# Mutations in a minibinder against a SLOG family protein

The binder covered a patch of helices and neighbouring loops, rich in aromatic and basic side chains, on a SLOG family protein from Hyphomicrobiales. No design was made or assayed; all structures and outcomes were computed.

Target: MVRRVARATEEDMQRNAKQSTPDAGFRIAIIGSRTFSNTKLLTNIMDEHLDRATLIVSGGADGGDKMGARWARKNGLPTKIFEPDHKRYRHAYHHRNRLIVENCDLVVAFWDGRSTGTKYTIDYARKLGVDVRIVKF

Starting binder, 66 residues: QDYDIEEDLELVRDLYEFYTQMIEKGEVEADENALKDVEDVKQSVEDYEAERAARKSGKKPKKKKQ

Binder helix 1 lay across target Y89, H91, H94, R98 and Y120. The following loop reached target K119, and helix 2 faced target R90, H91 and T116. Each candidate was built from and compared with the current lead, initially the starting binder. Mutations always refer to the binder.

## E27P

With E27P, the predicted outcome for binding was a decline. Loop residue E27 had formed a salt bridge with target K119, despite lying near the like-charged D123. Proline made no stable contact, suggesting that the bridge outweighed the repulsion.

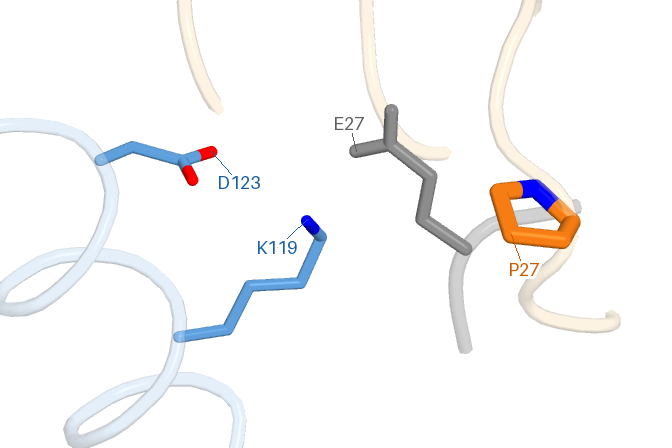
E27P beside target K119 and D123, with the old side chain gray, the new one orange and target residues blue. In every panel, a dashed line is a polar contact in that particular model; the text counts only contacts that most of the models share.

## S44T

For S44T, the computed call was better. In a shifted pose, threonine kept this helix 2 position's hydrogen bond to target H91 and added packing against R90 and H91, plausibly through its extra methyl group. This candidate became the current lead.

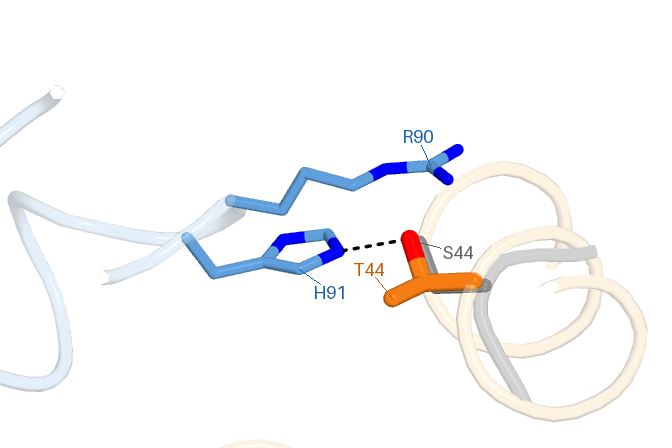
S44T with target R90 and H91, the old binder laid onto the new pose.

## E7F and M22E

Together, E7F and M22E were expected to weaken binding. In helix 1, E7 had paired with target R88 and rested on Y89, while M22 lay against T116, K119 and Y120. The binder docked differently, with F7 on target Y124, K127 and L128 and E22 disengaged. Either mutation could have unsettled the original arrangement.

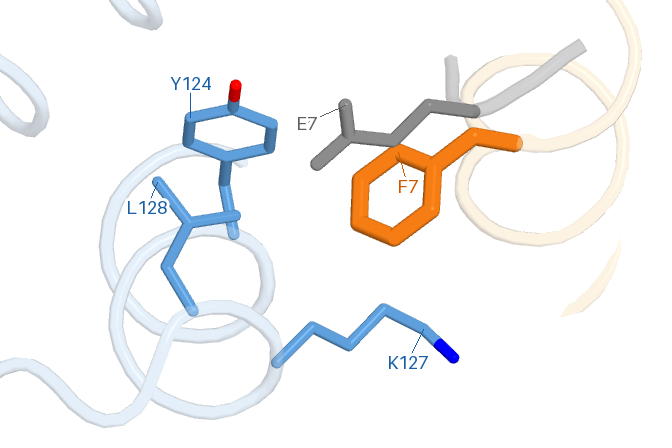
E7F with target Y124, K127 and L128, the old binder laid onto the new pose.

## Y19I and D31S

The Y19I/D31S variant was predicted to bind far less tightly than the current lead. No reliable pose emerged. Y19, in helix 1, had hydrogen-bonded to target H94 and packed against H94 and T116, whereas loop residue D31 only grazed R114. Losing the tyrosine seemed the likelier cause, although it was not tested alone.

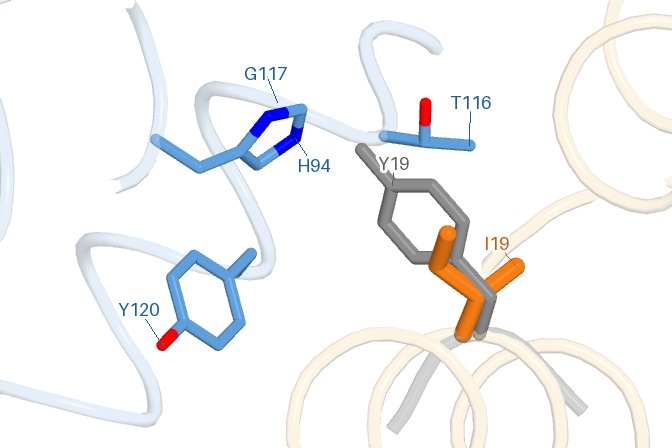
Y19I with target H94, T116, G117 and Y120, the variant laid onto the earlier design's pose.

## Y48E

The modelled effect of Y48E was a large reduction in target engagement. Y48, in helix 2, had rested against target R90, and the variant could not be placed with confidence. An aromatic ring offers arginine a broad face that glutamate lacks.

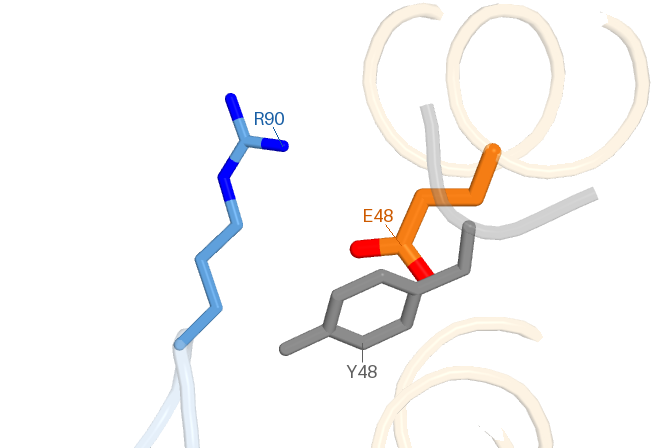
Y48E beside target R90.

## Q1D and R13K

With Q1D and R13K, the complex was predicted to form about as readily. The terminal Q1 had only brushed target K87, and D1 made no lasting contact. Position 13, in helix 1, stayed off the target with either side chain. Neither mutation was retained.

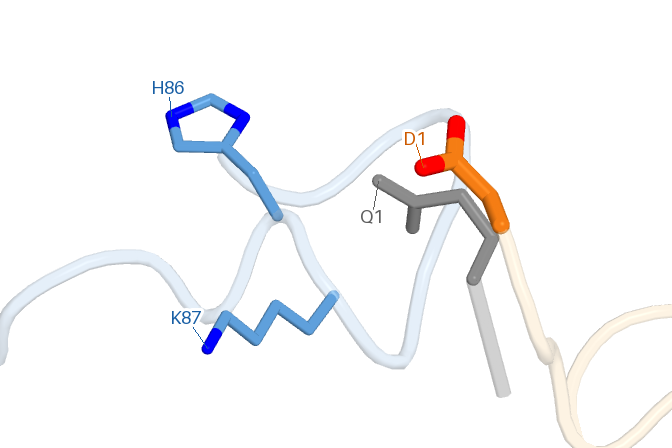
Q1D near target H86 and K87.

## A34S and V41I

Introducing A34S and V41I in helix 2 brought a predicted decline. A34's faint contact with target T116 disappeared, and I41 only skimmed H91, where valine had packed. Binder E27 and V28 also lost packing against target K119, suggesting a disturbance beyond the mutated sites.

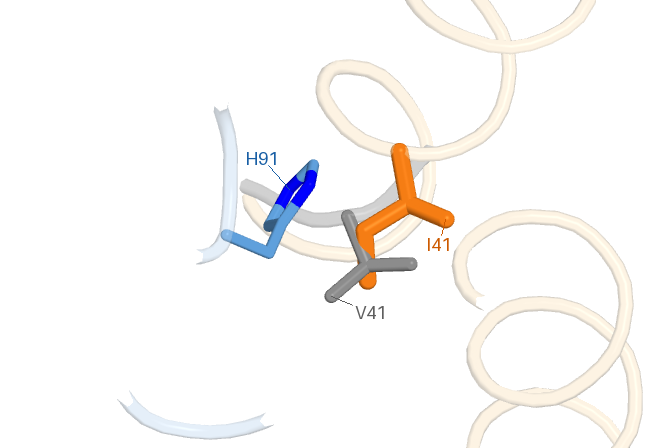
V41I beside target H91.

## D8N and L15V

For D8N with L15V, the computed verdict was better. Both lay in helix 1. N8 kept aspartate's contacts with target Y89 and the R90 backbone and added a hydrogen bond to the R88 backbone; its amide can donate as well as accept. The smaller V15 stayed on target H94 and Y120 but left H91, which binder L11 now touched. Their contributions could not be separated, and both entered the current lead.

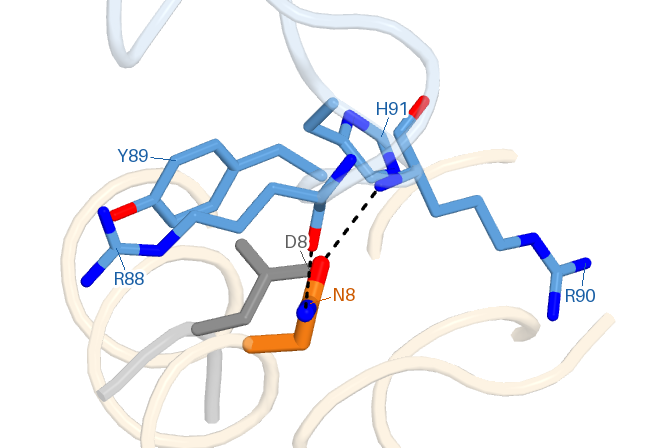
D8N with target R88, Y89, R90 and H91.

## D37T

D37T was expected to weaken binding greatly. In helix 2, D37 had hydrogen-bonded to and packed against target T116. Threonine did neither, perhaps because its branched side chain could not reach as the carboxylate had. Binder F18 also lost contact with target Y124 and K127.

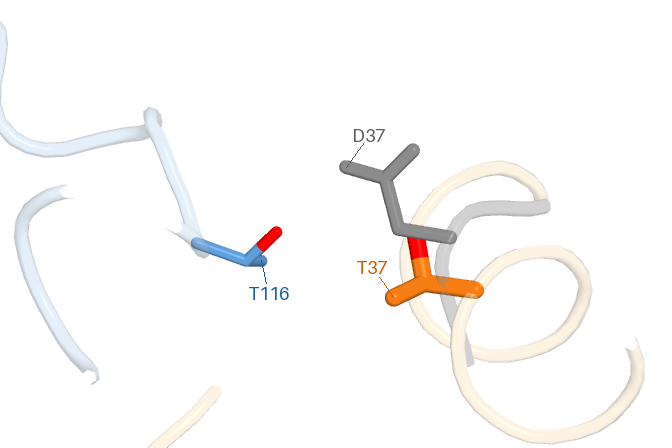
D37T beside target T116.

## E10P and Y19F

The E10P/Y19F variant bound far less tightly in the prediction. It had no dependable pose. Phenylalanine lacked the hydroxyl with which Y19 had hydrogen-bonded to target H94 and T116. E10 had scarcely met R98, but proline could have distorted helix 1, so either mutation might have been responsible.

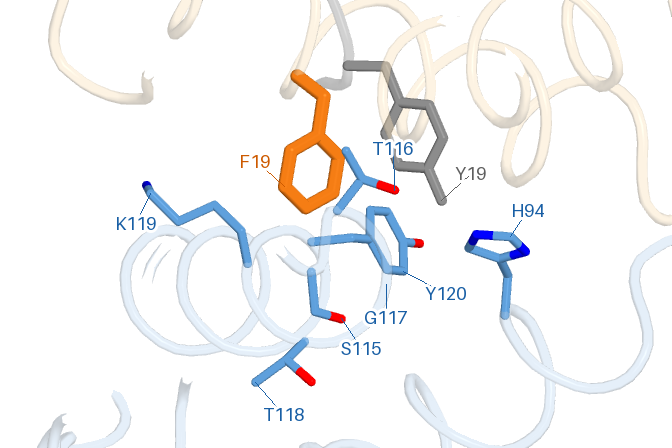
Y19F with target H94 and S115 through Y120, the variant laid onto the earlier design's pose.

## L11V and F18V

The computed effect of L11V with F18V was reduced engagement. In helix 1, L11 had spanned target H91, H94, H95 and R98, but valine reached only H91 and R98. F18 had covered target Y120, D123, Y124 and K127, but valine kept only Y120. The shorter side chains apparently left this surface underfilled.

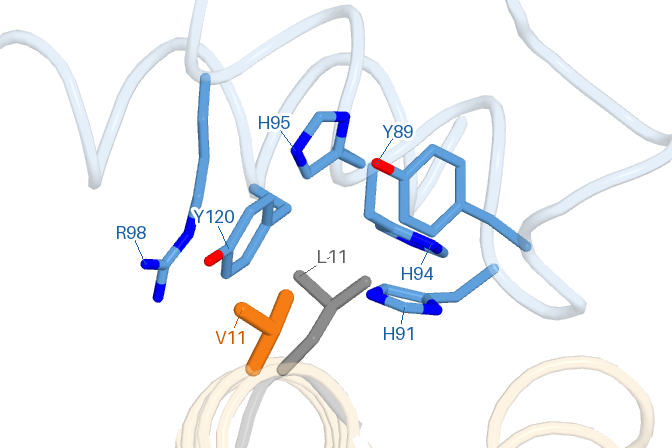
L11V with target Y89, H91, H94, H95, R98 and Y120.

## L11Q and E27W

With L11Q and E27W, the complex was expected to form far less readily. No credible pose was found. Glutamine put a polar amide where leucine had nestled among the target histidines, and tryptophan could not replace the salt bridge to K119. Both losses may have mattered.

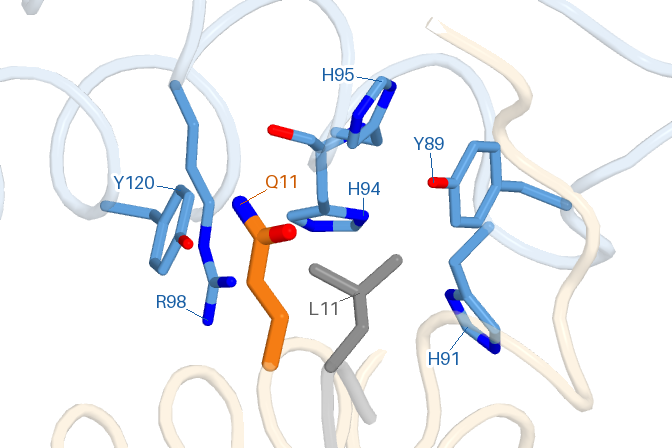
L11Q with target Y89, H91, H94, H95, R98 and Y120, the variant laid onto the earlier design's pose.

## E7Q and V15N

Combining E7Q and V15N produced a predicted decline. The binder adopted another pose, in which Q7 had left target R88 and Y89 and only grazed K127. N15 still packed on target Y120 and hydrogen-bonded to H94 and the T116 backbone, but these polar contacts apparently did not compensate for the rearrangement.

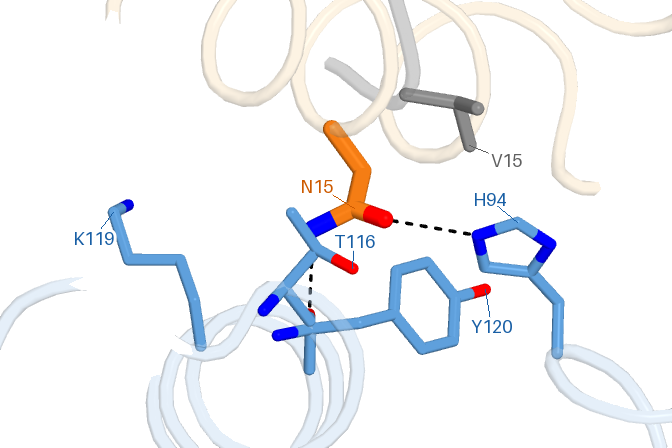
V15N with target H94, T116, K119 and Y120, the old binder laid onto the new pose.

## E7H and F18M

For E7H with F18M, the modelled call was better. H7 gave up the salt bridge to target R88 but stayed against Y89. The long, flexible M18 kept target Y120, D123 and Y124 while releasing K127, and binder V41 regained packing on target H91. These contacts did not clearly explain the gain. Both mutations joined the current lead.

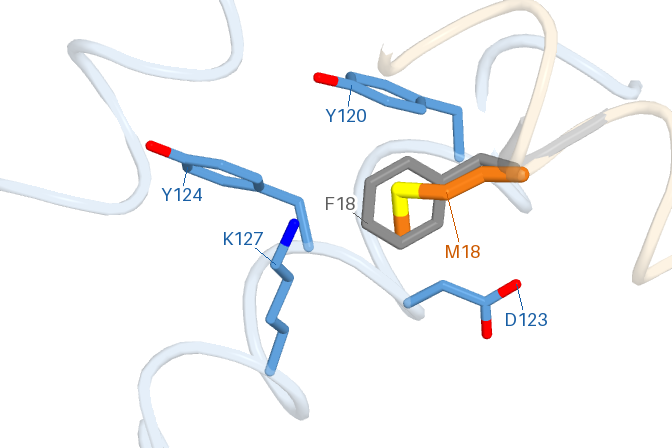
F18M with target Y120, D123, Y124 and K127.

## V41I and T44E

V41I with T44E was expected to weaken binding sharply. I41 packed on target H91 as valine had. E44 also touched H91, but lost threonine's hydrogen bond to it and the packing on R90. This pointed toward position 44, although neither mutation was isolated.

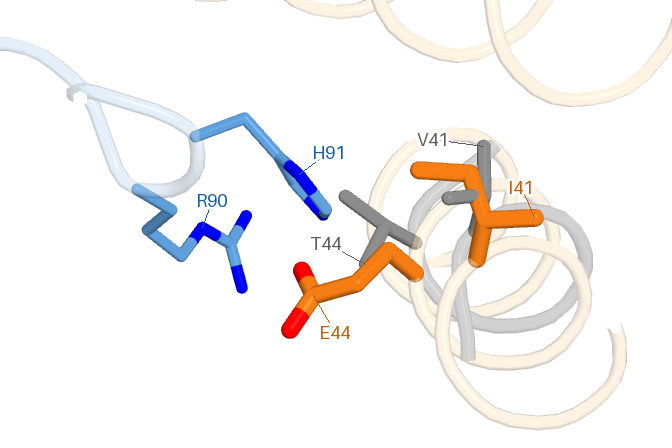
T44E and V41I with target R90 and H91.

## Y48E on the updated lead

In this background, the Y48E variant was predicted to bind far less tightly than the current lead. A pose was obtained, but glutamate made no persistent contact in place of tyrosine's packing on target R90.

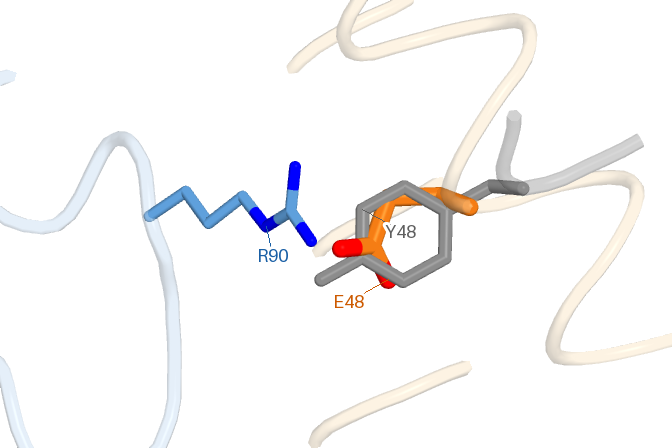
Y48E near target R90.

## D2E and Y48E

The computed effect of D2E with Y48E was a large drop in engagement. Near the N-terminus, E2 brushed target R88, where D2 had been disengaged. E48 now formed a salt bridge with target R90, yet charge pairing seemed a poor substitute for the aromatic ring.

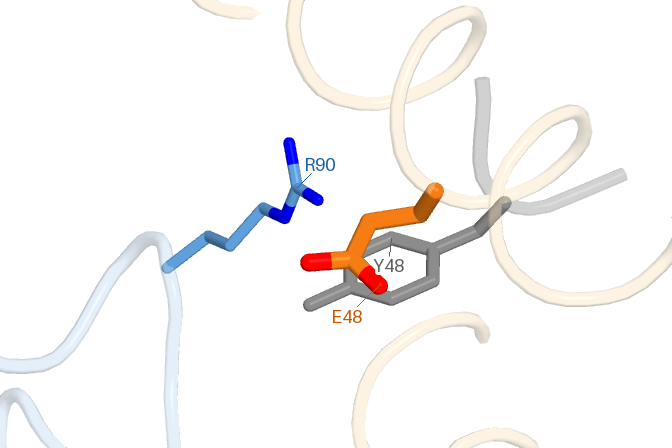
Y48E with target R90.

## Final design

The best design carried E7H, D8N, L15V, F18M and S44T. Its interface was modelled with confidence, and it was predicted to bind far better than the starting binder.

Final sequence: QDYDIEHNLELVRDVYEMYTQMIEKGEVEADENALKDVEDVKQTVEDYEAERAARKSGKKPKKKKQ

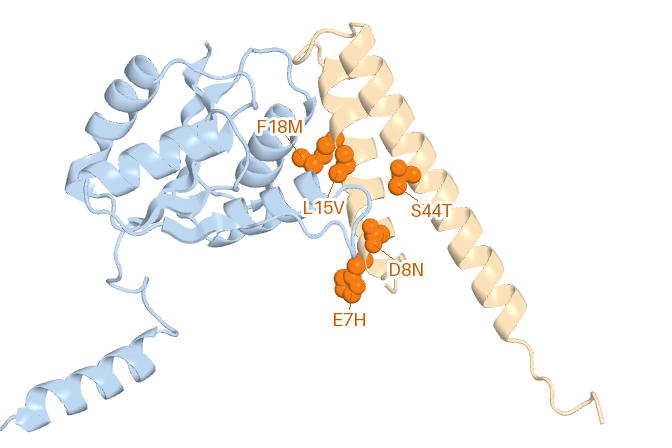
The final complex, with the target pale blue, the binder pale orange and side chains that differ from the start as orange spheres.

## What this target wants from a binder

The predictions favored a nonpolar face on helix 1, with L11 among target H91, H94 and H95, and V15, M18 and M22 around Y120. Polar contacts flanked it: binder N8 met the target's R88 and R90 backbone, Y19 met H94, and D14 and E27 paired with R98 and K119, respectively. Position 7 accepted histidine against target Y89 without needing a salt bridge.

In helix 2, single mutations gave the clearest evidence, favoring aspartate at 37 for target T116, threonine at 44 for R90 and H91, and tyrosine at 48 for R90.

The predictions disfavored T37, P27 and E48, so a basic target residue did not always call for an acidic partner. Paired mutations, less conclusively, argued against valine at 11 and 18, polar side chains at 11, 15 and 22, isoleucine at 41, glutamate at 44, proline within helix 1 and replacement of Y19.